The target was a YlxR domain-containing protein.

Target sequence: MILKKVKKVPQRKCIACQDRDSKKELIRIVKNKEGKIFLDPTGRANGRGAYVCKSSECLKKAIKSKALNKAFKIDVPDEVYDNLLMELEEYEK

Starting nanobody, numbered sequentially along the chain: QLQLVESGGGLVQAGGSMRLSCAASRNVIDYIMGWHRQAPGKQRELVAKILRTTIRYADSVKGRFTISRDNTKNTVYLQMNSLKVEDTAVYYCAAYDKYEDEYYWGQGTQVTVSS

Predicted starting complex, target first:
Amino acid sequence: MILKKVKKVPQRKCIACQDRDSKKELIRIVKNKEGKIFLDPTGRANGRGAYVCKSSECLKKAIKSKALNKAFKIDVPDEVYDNLLMELEEYEK
Amino acid sequence: QLQLVESGGGLVQAGGSMRLSCAASRNVIDYIMGWHRQAPGKQRELVAKILRTTIRYADSVKGRFTISRDNTKNTVYLQMNSLKVEDTAVYYCAAYDKYEDEYYWGQGTQVTVSS
């Protein structure tokens, strides 16, 4: 017996470019309850999420615009942004 | 927990070279490993950091310093060439744990560049 899979996936958009192209791959950045901010490739970490394209170009735009500051409602340190960028650059390889 | 031990610091003349080493107590392949430095009366500043093959340098050391790693020895290196008096500082090894958003620090090694 084949069960019909019913899956409802919310439309996510990149916080940097606001692109709604559903074919673009996104990666989650999470802020957890302790205020720790990290790349969440599986999307399963607990906390508040923000999404960017799987592209270092989009994260660089987010760094320039301080987009995570708005999304997480805190002043995200520049070094946290750059550590996220390093992780994403490695993920792209 | 993760312990970092720096070595290789000392006194060197301007224009000289020196290599620092940072031995980690366990595997650090998934950490952002780096070197920071603190001159007297100044804030600690990033010198270089490495994650696998991605490398960052401070503008003030670009072209003169090289960060590298030997994962079989859990060791990170900083090769410092064309040293300047301004490079005088305590150099700290750092490991950044992305999942904890936490830094581990070594105790530091003094580098003194004489004119």

Every structure and binding outcome described here was computed rather than measured.

Trial 1 made R56Y in CDR2, where the arginine lay against target M86 and formed salt bridges with D82 and E89. Predicted affinity fell sharply relative to the starting design. The tyrosine found no steady contact, and binder K49 and E102 lost their salt bridges too. A neutral ring was probably a poor substitute for a positive charge between two carboxylates.

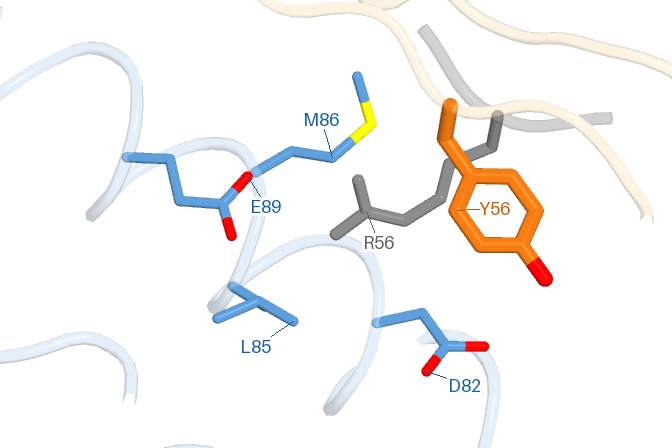
R56Y with target D82, L85, M86 and E89, showing the old side chain in gray, the new in orange and target residues in blue. In every panel, a dashed line is a polar contact in that particular model; the discussion ignores those that don't recur across predictions.

Trial 2 made I32N in CDR1, where the isoleucine rested on target N83 and M86. Adding this edit was expected to weaken binding. The asparagine still touched target M86 and hydrogen-bonded to N83, but binder E102 lost its salt bridge. The new bond may not have repaid the cost of placing an amide beside methionine.

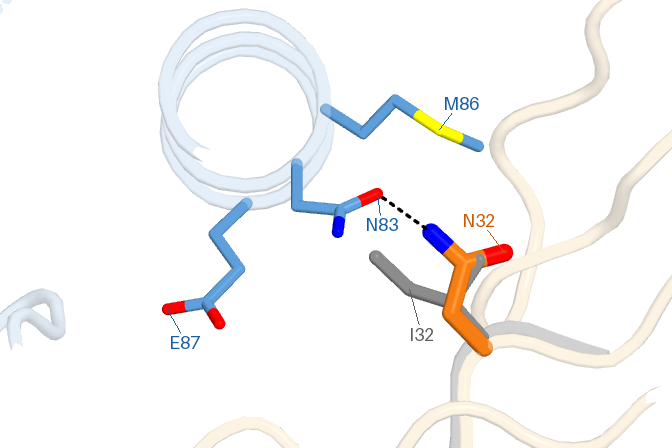
I32N with target N83, M86 and E87.

Trial 3 combined R52K, at a contact with target E90, and Y99R in CDR3, where the tyrosine grazed target F38. The predicted effect was positive, and both edits entered the working design. The contacts were essentially unchanged and did not explain the gain, although extra positive charge may have suited this acidic surface.

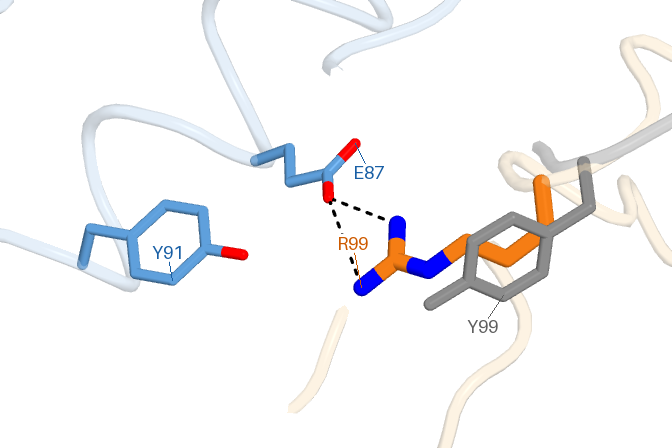
Y99R with target E87 and Y91.

Trial 4 paired L51F with Y103N. The leucine sat against target M86, E87 and E90, while the tyrosine lay on target E79 and hydrogen-bonded to E79 and N83. With these edits, the nanobody was predicted to bind far less avidly. The phenylalanine kept the leucine's partners, but the asparagine kept only the bond to E79, and neighboring binder D101 and E102 lost polar contacts. Removing the tyrosine may have unsettled CDR3, though a poor fit of the phenylalanine could not be excluded.

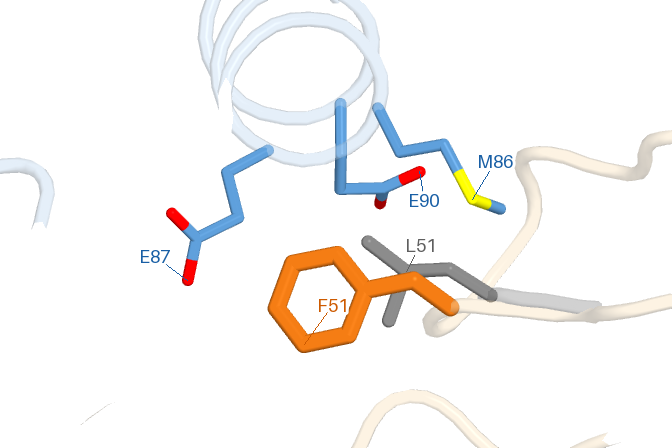
L51F with target M86, E87 and E90.

Trial 5 made K52R and T54R. Both old residues touched target E90, and the threonine also met M86 and hydrogen-bonded to E90 and K93. On this prediction, binding became much weaker. Binder R54 gained a salt bridge with target E89, but the threonine's hydrogen bonds vanished, as did the backbone bond between binder T53 and target E90. An ion pair apparently could not replace that close network.

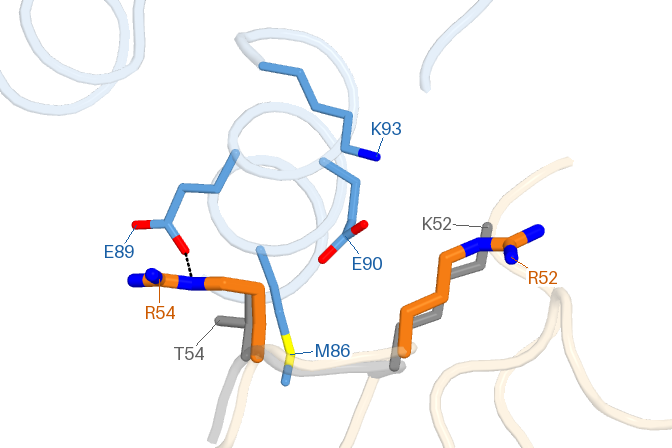
T54R and K52R with target M86, E89, E90 and K93.

Trial 6 made D97E, at a position without steady target contact, and E100I, where the glutamate brushed target K36. Grafting them onto the working design improved its modelled grip, and both were kept. Binder E97 still had no steady partner, and I100 only skimmed target K36 and F38. Binder D101 settled against target I37, while binder K98 lost its salt bridge to target E87. A less polar loop may have suited the hydrophobic strand residues, but neither edit was tested alone.

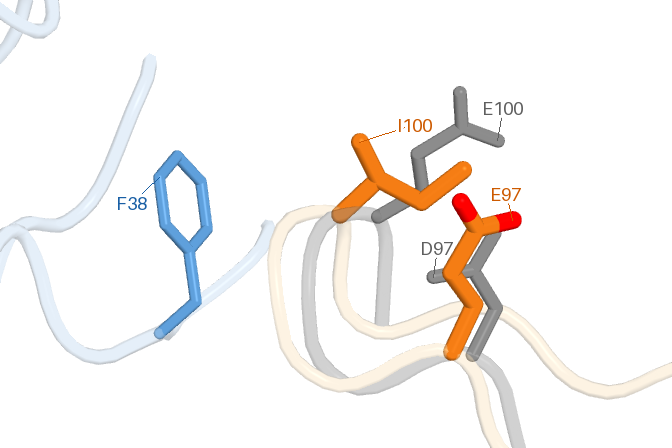
E100I and D97E with target F38.

Trial 7 combined K98Y and D101N. The lysine touched target E87, and the aspartate lay against target K36 and I37, hydrogen-bonding to the I37 backbone. Computed affinity decreased relative to the working design. The new residues kept those contacts except the packing against I37, but binder R99 lost a salt bridge that it had by then formed with target E87. That loss was a plausible cause.

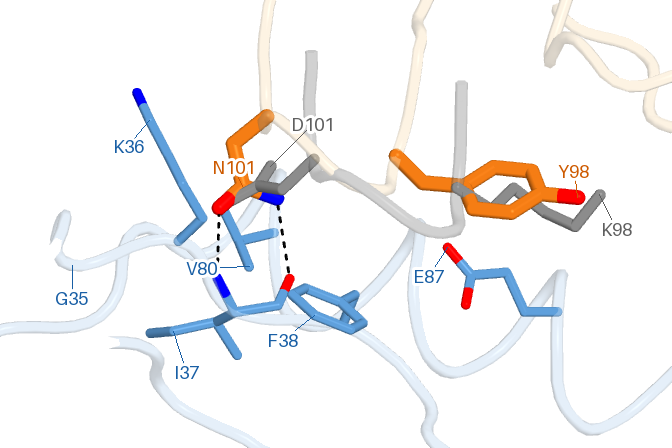
D101N and K98Y with target K36, I37, F38 and E87.

Trial 8 made Y96F and I100V, where the tyrosine rested on target N83 and the isoleucine grazed target K36 and F38. Adding the pair was expected to make binding far weaker. The phenylalanine still met N83, and the valine brushed only K36. Binder R99 and E102 lost their salt bridges, although K98 regained its own. Trimming a hydroxyl and a methyl may have been enough to shift CDR3.

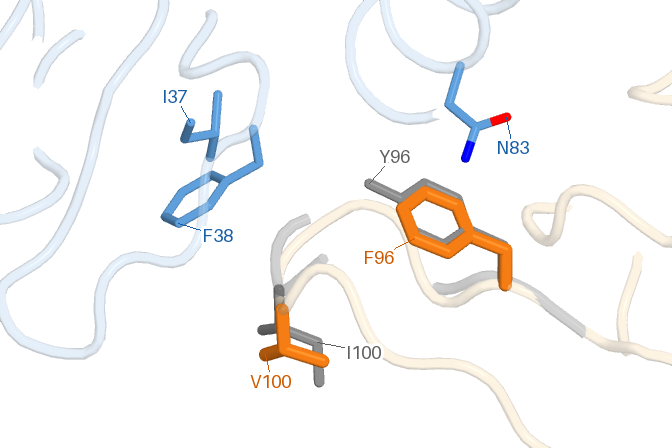
Y96F and I100V with target I37, F38 and N83.

Trial 9 made K98I, replacing a lysine that lay against target E87. The computed effect was negative. The isoleucine touched the same residue, so the contacts offered no explanation. Lysine's charge probably helped near the glutamate even without a salt bridge.

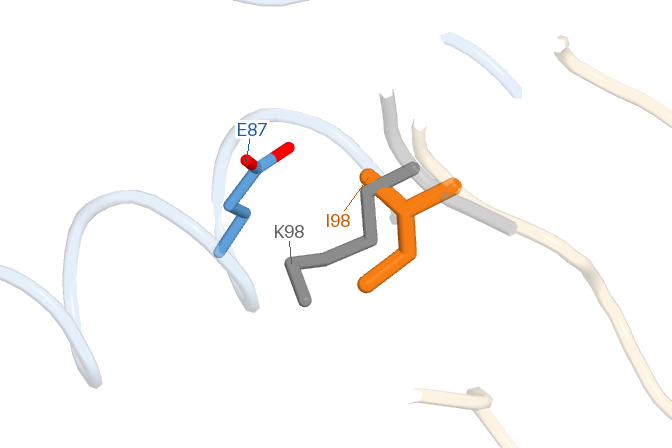
K98I with target E87.

Trial 10 made K52R and R99Y. The lysine touched target E90, while the arginine met target P41 and paired with E87. With both starting residues restored, the nanobody was predicted to bind less avidly. Binder R52 kept its contact, but Y99 only skimmed target F38, L39 and P41. Binder K98 took over the salt bridge to target E87, apparently without making up the difference.

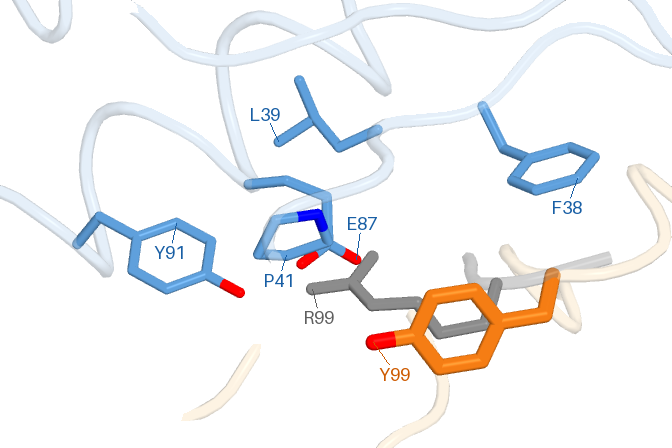
R99Y with target F38, L39, P41 and E87.

Trial 11 made L51T, where the leucine spanned target M86, E87 and E90. On this prediction, binding was much weaker. The threonine reached only M86, and binder K52 and T53 lost contacts at the target's C-terminal end, although T54 gained a hydrogen bond. The leucine's nonpolar bulk probably seated CDR2 along the helix.

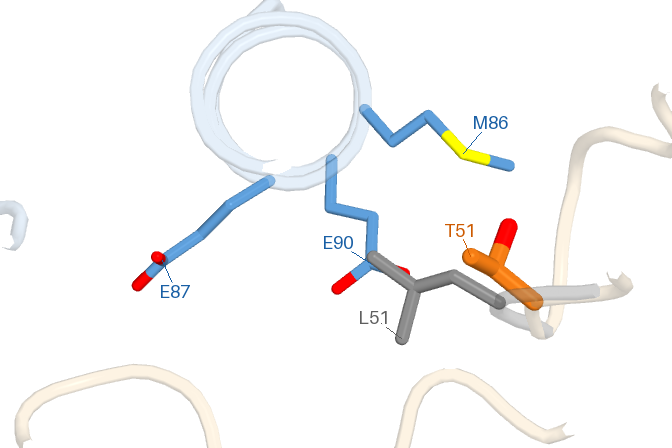
L51T with target M86, E87 and E90.

Trial 12 joined Y96F, at the contact with target N83, to R99Y, at the contacts with target P41 and E87. Grafting these onto the working design greatly loosened its predicted grip. The variant could not be placed reliably on the target, so no contacts could be used to explain the result.

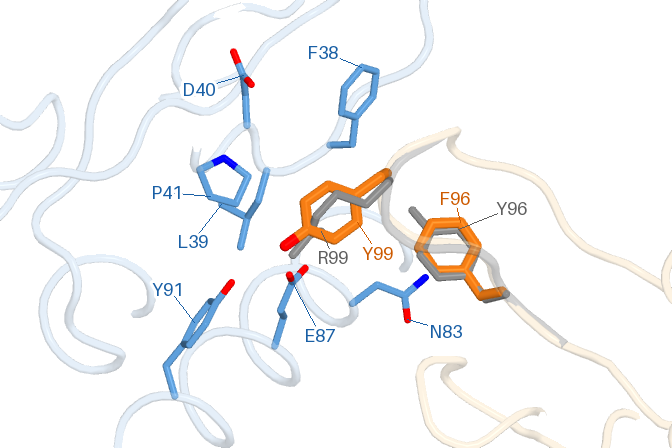
R99Y and Y96F, laid onto the earlier design's pose, with target F38, P41, N83 and E87.

Trial 13 made I32L and T53V. The isoleucine touched target N83 and M86, and the threonine hydrogen-bonded to target E90 and K93. Predicted affinity decreased. The leucine preserved its position's contacts, while the valine leaned on K93 and kept only the backbone bond to E90. The missing hydroxyl was the likelier cause, though it was not isolated.

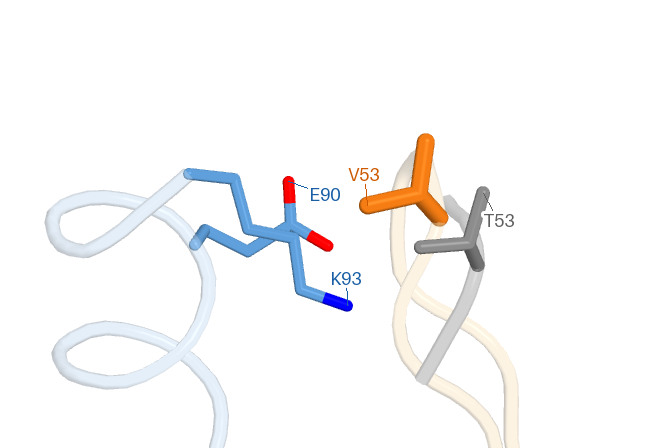
T53V with target E90 and K93.

Trial 14 made D101A, removing an aspartate that touched target K36 and I37 and bonded to the I37 backbone. Adding it was expected to tighten binding, and it joined the working design. The alanine gave up that bond and nestled against target K36 and F38, while binder T53 gained a backbone bond with target K93. A methyl group probably suited the aromatic ring and cost less to strip of water than a carboxylate.

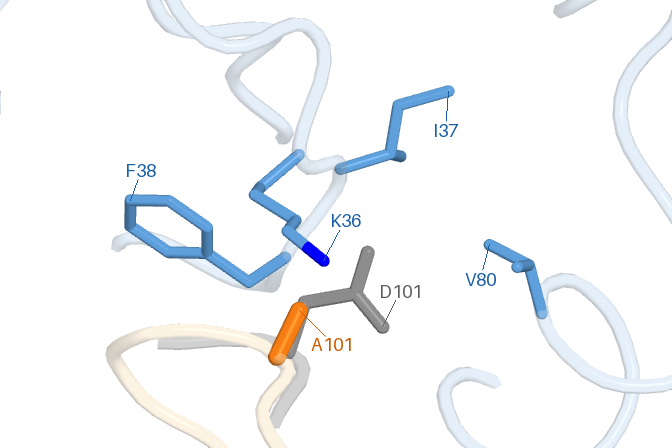
D101A with target K36, I37, F38 and V80.

Trial 15 combined Y96Q and R99A. The tyrosine rested on target N83, while the arginine now lay along target L39 and P41, bonding to the L39 backbone and pairing with E87. The predicted effect was strongly negative. The glutamine hydrogen-bonded to target E79 and N83, but the alanine met only F38, and binder A101 lost its packing. The new bonds apparently could not offset losing both the ring and the arginine's reach and charge.

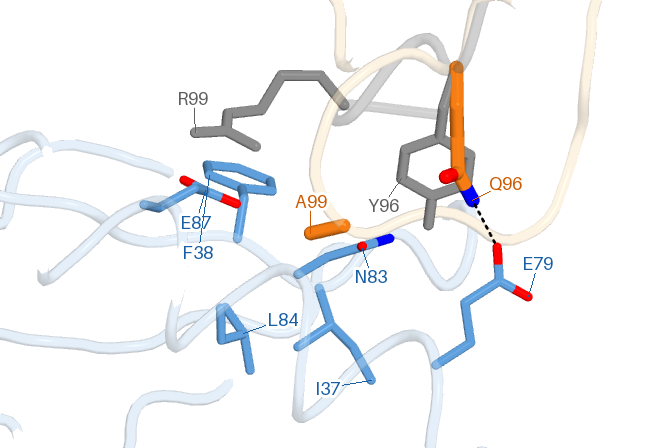
R99A and Y96Q, with the old binder laid onto the new pose, near target F38, E79, N83 and E87.

Trial 16 applied K52R and R99Y to the design carrying A101. The lysine touched target E90, and the arginine engaged target L39, P41 and E87. With this pair, the nanobody was expected to bind less avidly. Binder R52 kept its contact, but Y99 held only target P41. This suggested that position 99 mattered more, since tyrosine could not supply the salt bridge.

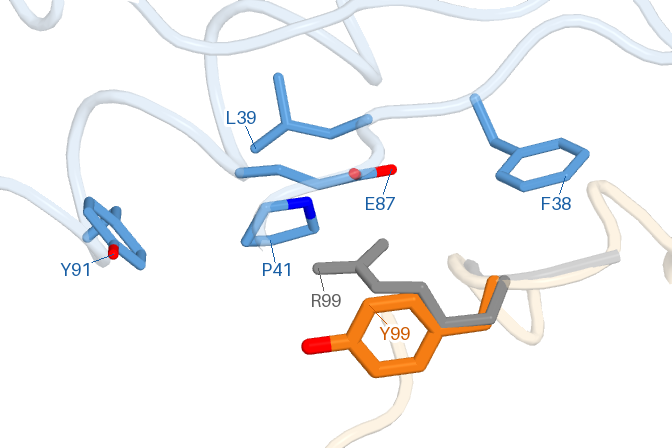
R99Y with target F38, L39, P41 and E87.

Trial 17 made A101G, where the alanine sat against target K36 and F38. On this prediction, binding was about the same, and the working design kept alanine. The glycine only brushed the target strand, but binder Y96 gained a bond to the target I37 backbone and binder E102 moved against target K36. These contacts may have compensated for the lost methyl.

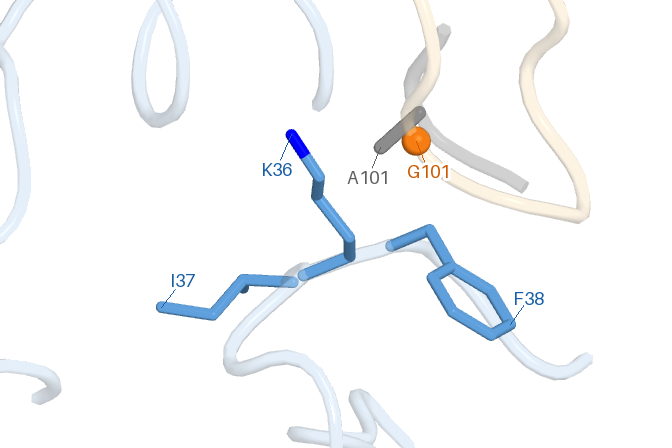
A101G with target K36, I37 and F38.

Trial 18 made T54S and R56Q. The threonine lay against target M86, E89 and E90 and bonded to E90 and K93, while the arginine bridged target D82 and E89. Grafting the pair onto the working design severely loosened its modelled grip. The serine retained only E90 and the glutamine only M86, and binder K49 lost its salt bridge to target D82. As with R56Y, removing the charge probably did much of the damage.

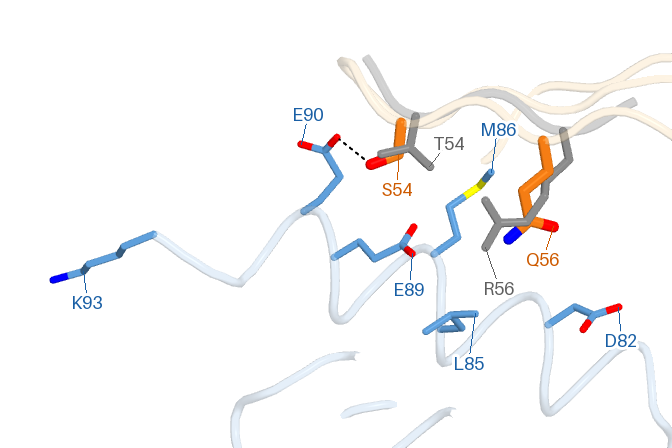
T54S and R56Q with target D82, M86, E89, E90 and K93.

The best design overall came from trial 14. It carried R52K, D97E, Y99R, E100I and D101A, and was predicted to bind far better than the start, with a confidently modelled interface.

Final sequence: QLQLVESGGGLVQAGGSMRLSCAASRNVIDYIMGWHRQAPGKQRELVAKILKTTIRYADSVKGRFTISRDNTKNTVYLQMNSLKVEDTAVYYCAAYEKRIAEYYWGQGTQVTVSS

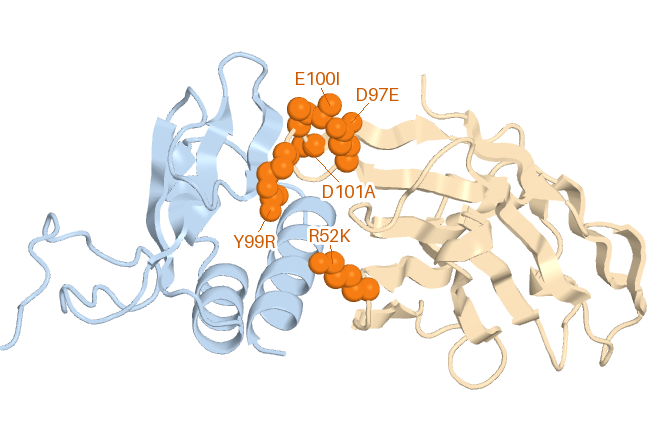
The whole final complex, with the target in pale blue, the binder in pale orange and side chains that differ from the start as orange spheres.

The predictions favored a binder that met the target's acidic helix with positive charge: binder K49 and R56 at target D82, R56 also at target E89, and binder K98 and R99 at target E87. Around target M86 they favored the aliphatic binder residues I32 and L51, and at target E90 and K93 the short hydroxyl-bearing T53 and T54. Binder Y96 and Y103 were best retained near target N83 and E79, although both were changed only alongside other edits. Against the target strand from K36 to F38, binder position 101 did best when small and uncharged.

The predictions disfavored neutralizing binder positions 56, 98 or 99 and putting polar residues at 32 or 51. They also cautioned against judging an edit by one new bond, since the variant with arginine at 54 gained a salt bridge while losing the hydrogen bonds around it.